# Minibinder variants against an RloB-like protein

The target was an RloB-like protein from Burkholderiales.

Target sequence: MPKQKIAIRHRVFIGCEGESERSYVALLQQLMGLRTRHHLIPELLNGGDHLANIESAKKALRKHNEQGRGKFVAKYVLLDSDQRGRNAQHDAECDRLARENDFRLIWQDPCHEALLLRHLDRCSNRRPPTTPVSEQQLVAEWPEYQKNFGRDNLGTRIDINALERVRRVEPVLGELLVLVGLVPN

Starting binder: SEFDYSKYFEEQEFSEGMFLGEIEFIAEFGGGQPLVSYARYLVRVAKKKNKKDKKTLLSWILKILPLVEKQGDKEALKKMLKVVKEIKKVVAA

All structures here were computed, and every binding outcome was inferred from them rather than measured.

Step 1. The E22D variant was predicted to be a worse binder than the starting design, which remained the running best. In the binder's first helix, E22 had formed a salt bridge with target R9 and a hydrogen bond to its backbone. With aspartate, the binder could not be placed reliably. The charge was unchanged, so the shorter side chain probably lacked the reach.

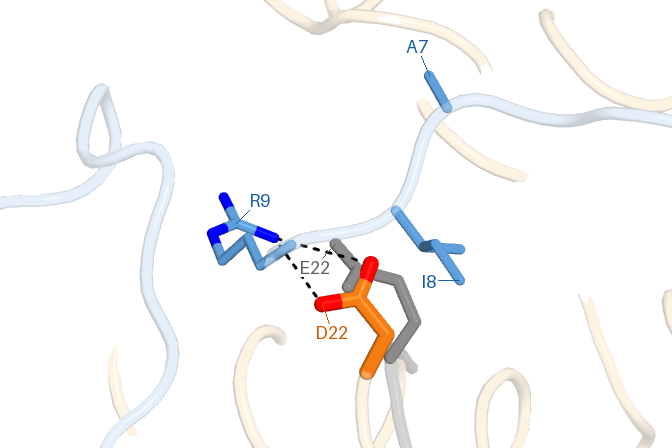
E22D beside target A7, I8 and R9, with the old side chain gray, the new one orange and target residues blue. These views use one predicted model apiece and draw its polar contacts as dashes; the discussion ignores those that don't recur across predictions.

Step 2. Following F19I/F25T, the binder was expected to bind about as tightly as the running best, and the pair was not kept. In the first helix, I19 settled against target I6 and I8, which F19 had only grazed. T25 still met target H39 but lost the ring's contacts with R9 and Q29. Gain and loss may have cancelled, though neither replacement was tested alone.

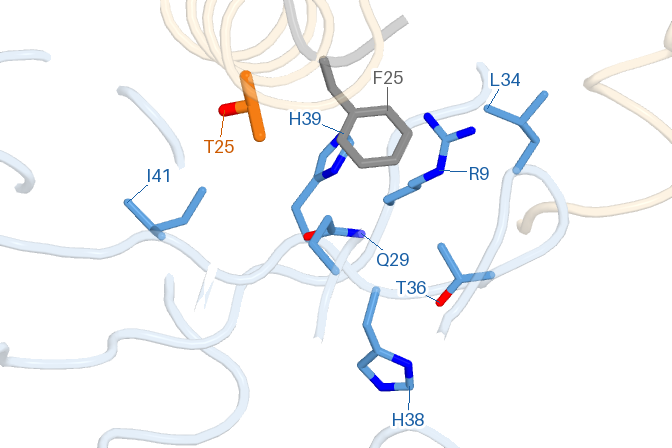
F25T among target residues including R9, Q29 and H39.

Step 3. For E13Q/M18T, predicted binding went down, and the pair was dropped. E13, on the binder's strand, had lain against target K3 and K5, while M18 in the first helix had met target I8, R69 and G70. The variant gave no trustworthy complex. Losing either an acid near the lysines or a long hydrophobic side chain could have been responsible.

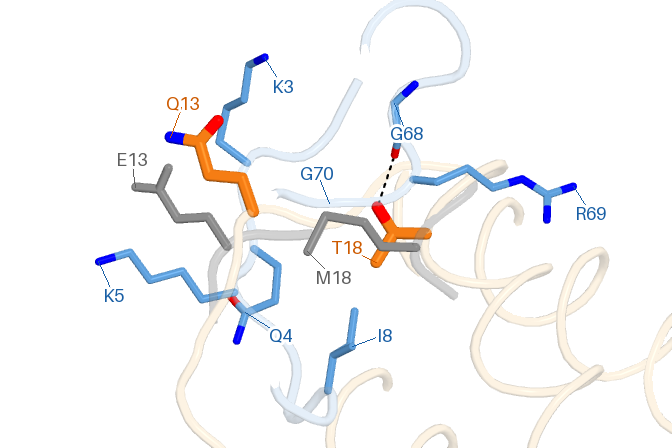
E13Q and M18T near target K3, K5, I8 and R69.

Step 4. The Y8E variant was modelled as a far better binder and became the running best. In the binder's N-terminal loop, tyrosine had rested against target R35 and hydrogen-bonded to it, whereas E8 made a backbone hydrogen bond to target R37. Binder E22 and L57 also gained packing with target I8 and Q4, respectively, although binder F9 left R35 and D53 lost its hydrogen bond to Q4. A negative charge plausibly suited this arginine-bearing target loop.

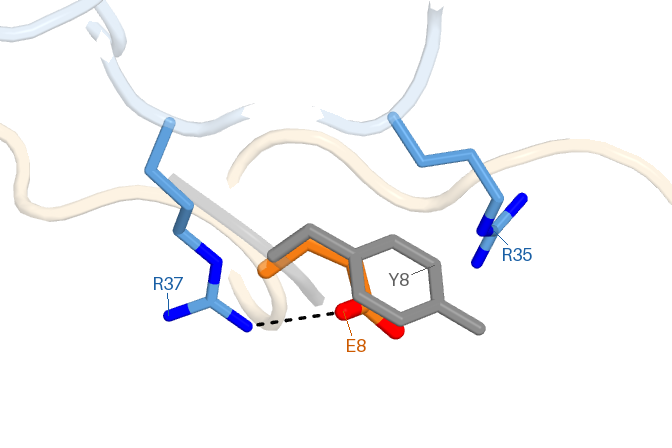
Y8E with target R35 and R37.

Step 5. After F25Y, the binder was predicted to hold the target less tightly than the running best, so F25 stayed. Tyrosine preserved the packing against target R9, Q29 and H39 and added a hydrogen bond to Q29. These contacts did not explain the decline, though partly burying a hydroxyl may have cost more than the bond returned.

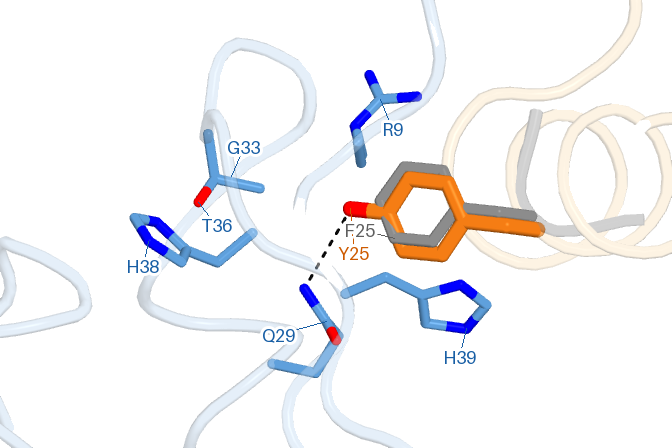
F25Y near target R9, Q29 and H39.

Step 6. With F25M, computed binding fell, and the replacement was set aside. Methionine reached the same target residues, R9, Q29 and H39, and salt bridges appeared from binder E8 to target R35 and from binder E28 to target R151. The contacts again offered no clear cause; a flexible chain may have filled the site less well than the ring.

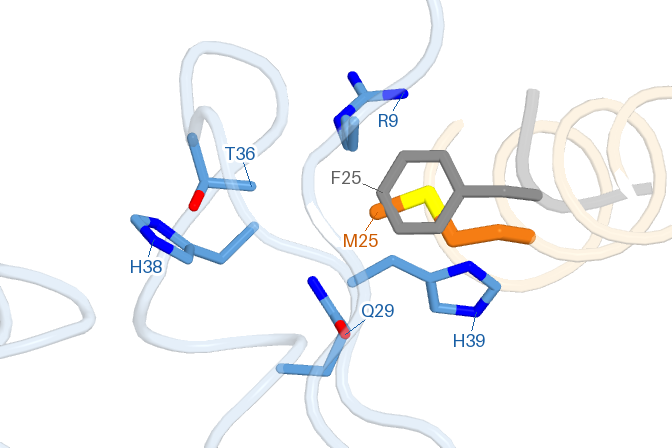
F25M beside target R9, Q29, T36 and H39.

Step 7. The E11F variant was a worse predicted binder than the running best and was not kept. This loop position still lay along target K5, I6 and A7, but binder Q12 and E22 lost their hydrogen bonds to the backbone of target I8 and R9, respectively. Removing an acid near K5, or adding bulk there, may have disturbed the fit along this segment.

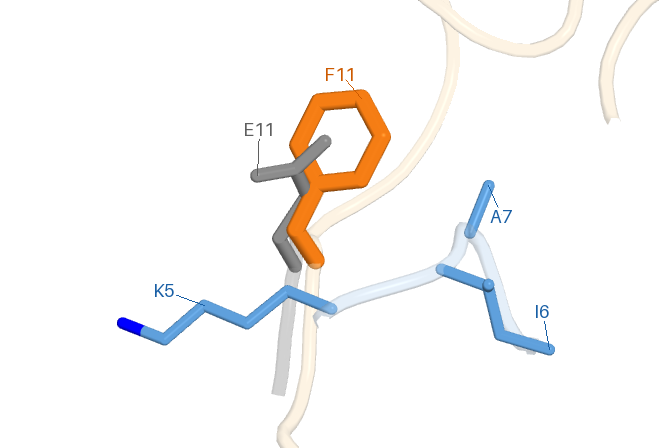
E11F alongside target K5, I6 and A7.

Step 8. Following F29I, the binder was expected to bind more tightly, and it became the running best. The side chain, in the first helix, switched from target Q29 to L34, a plausible match for an aliphatic group. Binder Y5 gained a hydrogen bond to target R9 and binder E8 a salt bridge with target R35, while some contacts with target Q4, I6 and I8 lapsed.

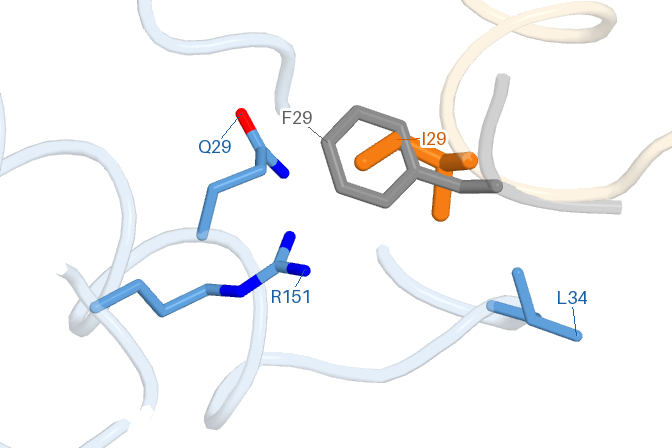
F29I with target Q29, L34 and R151.

Step 9. For E11K/D53E, predicted binding dropped sharply, and both replacements were discarded. Binder K11 lost touch with target A7 and put a positive charge beside target K5. In the third helix, D53 had packed against and hydrogen-bonded to target Q4, but E53 only brushed P2 and Q4. Charge repulsion and the lost bond were both plausible causes, and their shares could not be separated.

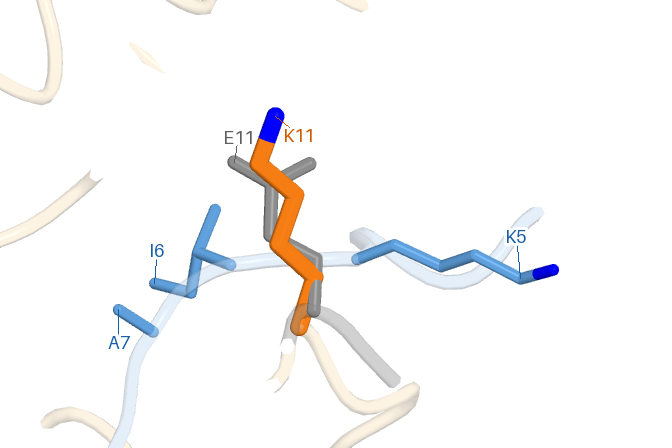
E11K next to target K5, I6 and A7.

Step 10. The F3G variant was computed to be a far worse binder than the running best and was dropped. Near the binder's N-terminus, F3 had leaned on target R35, whereas glycine made no lasting contact. The binder's Y5 hydrogen bond to target R9 and E8 salt bridge with target R37 also disappeared. Removing the side chain probably freed the loop from an anchor while making it more flexible.

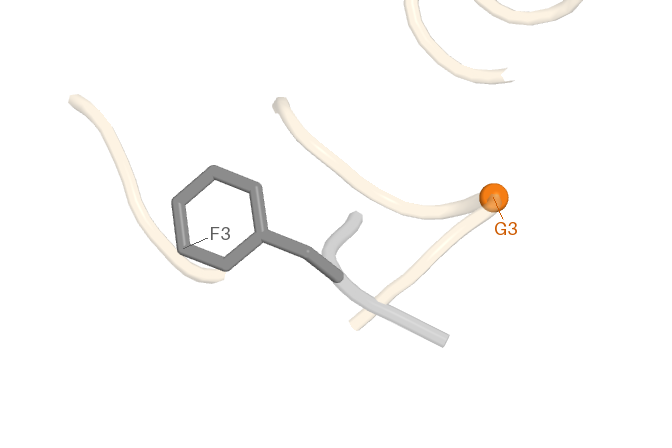
F3G, with the old binder laid onto the new pose and no target residue close enough to draw.

Step 11. After L57V, the binder was predicted to bind less tightly, so L57 was retained. From the third helix, leucine had packed against target Q4, which the shorter valine scarcely reached. Binder F14 gained packing with Q4 but lost its backbone hydrogen bond to it, suggesting that leucine helped hold the target strand in position for pairing.

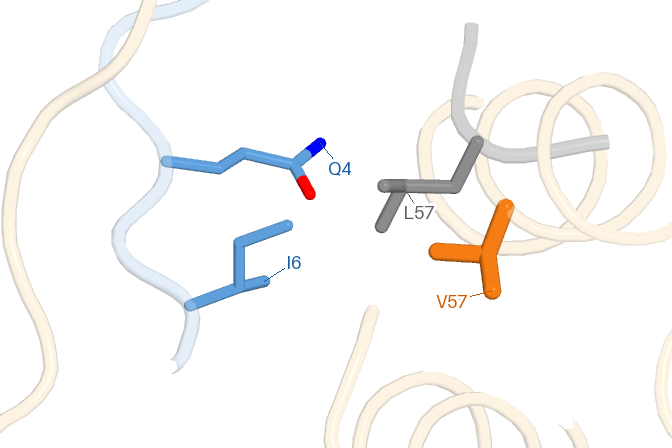
L57V near target Q4 and I6.

Step 12. With E22P, modelled binding fell steeply, and the running best stood. Glutamate had packed against target I8 and R9 and engaged both the charge and the backbone of R9. No dependable binding mode emerged for the variant. Proline could supply neither polar interaction and may also have distorted the first helix.

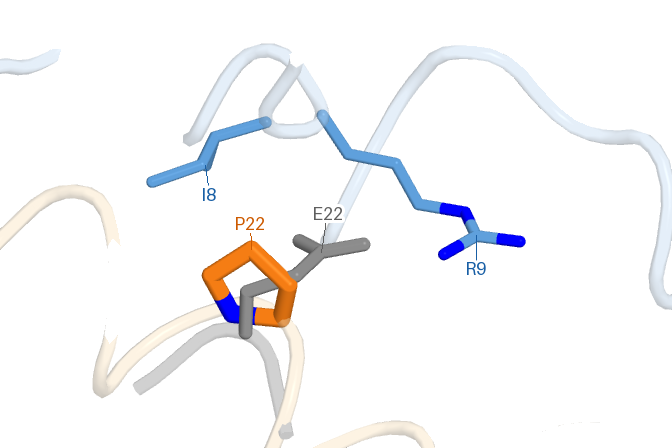
E22P by target I8 and R9, with the variant laid onto the earlier design's pose.

Step 13. The F3I/F14V variant was a better predicted binder and became the running best. Binder I3 kept the contact with target R35 and added L34. On the binder's strand, V14 preserved backbone pairing with target Q4 and packing with I6 and I8, but gave up K71. Binder S1 gained a backbone hydrogen bond to target R35, and binder Q12 regained its bond to the backbone of target I8, though binder Y5 and E8 lost contacts. Wider hydrophobic contact at position 3 or valine's preference for strands could have helped; neither was isolated.

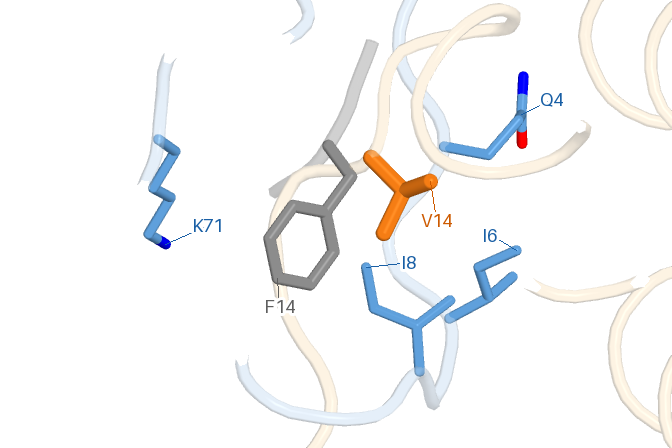
F14V with target Q4, I6, I8 and K71.

Step 14. Following E22M, the binder was expected to bind far less tightly than the running best, and E22 stayed. Methionine still lay against target I8 and R9 but formed neither the salt bridge nor the hydrogen bond to the R9 backbone. Taken with aspartate and proline, this suggested that the site needed a carboxylate at glutamate's length.

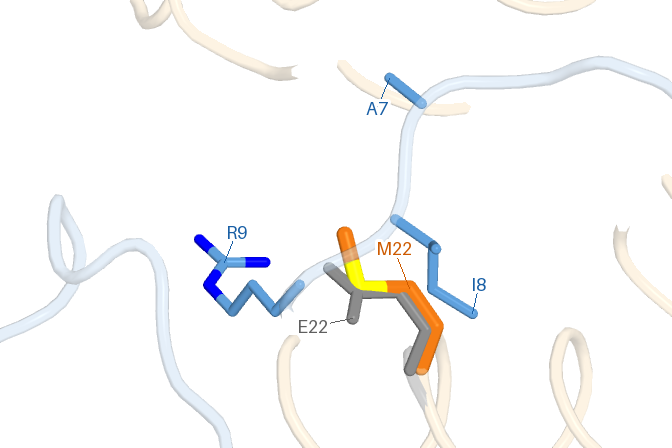
E22M beside target A7, I8 and R9.

Step 15. For Y38F/K49L, computed binding went down, and the pair was not carried forward. In the second helix, F38 touched target I8 but lacked the hydroxyl that had bonded to the backbone of target A7. Binder loop position 49 hardly met the target with either side chain. The missing hydrogen bond was the likelier cause, although the paired change left this unproven.

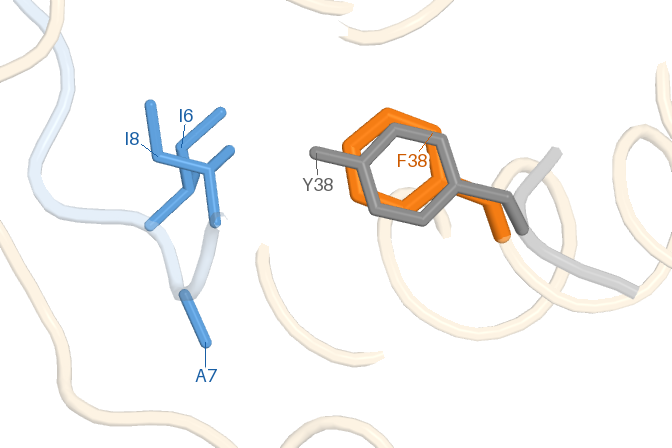
Y38F near target I6, A7 and I8.

Step 16. The D53Y variant was predicted to be about as good a binder as the running best and was not adopted. Tyrosine packed against target P2 and Q4 and remained linked to Q4 through a backbone hydrogen bond. Other binder residues picked up contacts with target M1, P2 and K3. These brought no evident benefit, perhaps because the target's terminus was mobile.

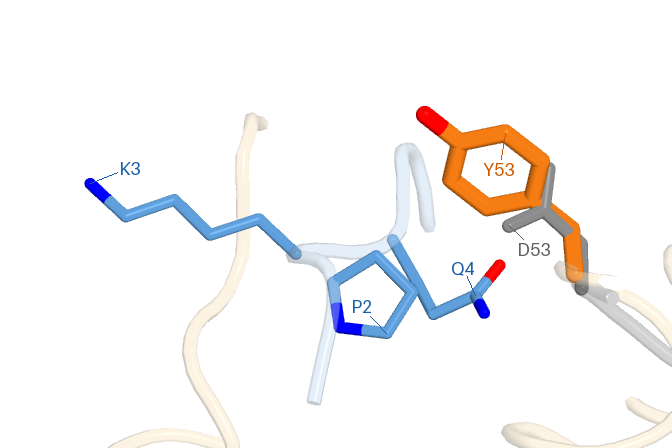
D53Y with target P2, K3 and Q4.

The best design overall carried F3I/Y8E/F14V/F29I. It was predicted to bind far better than the start, and its interface was modelled with confidence.

Final binder: SEIDYSKEFEEQEVSEGMFLGEIEFIAEIGGGQPLVSYARYLVRVAKKKNKKDKKTLLSWILKILPLVEKQGDKEALKKMLKVVKEIKKVVAA

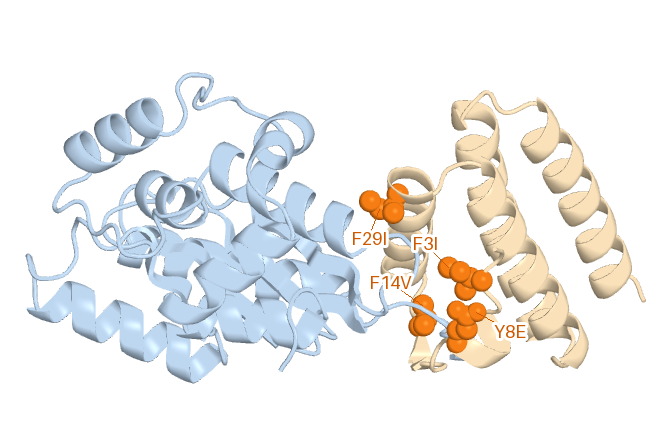
The final complex, with the target pale blue, the binder pale orange and side chains that differ from the start as orange spheres.

The predictions favored a binder that gripped the target from Q4 to R9. Binder Q12 and V14 paired with the backbone of target I6 and Q4, while hydrophobic binder residues V14, M18, L42 and W60 covered target I6 and I8. The clearest requirement was glutamate at binder position 22, facing target R9. Binder Y38 and Y41 hydrogen-bonded to the backbone of target A7, and leucine at binder position 57 supported target Q4. Around target L34 and R35, the models favored an acid at binder position 8, isoleucine at 29 and a substantial hydrophobic side chain at 3. Phenylalanine at 25 did better than tyrosine or methionine, and position 53 tolerated aspartate or tyrosine.

The predictions argued against shortening or neutralizing binder E22, removing the side chain at 3, trimming L57 or giving up the acid at 11. Less certainly, since the evidence came from paired replacements, they also disfavored shortening M18 and removing the Y38 hydroxyl. Added contacts alone did not ensure better predicted binding.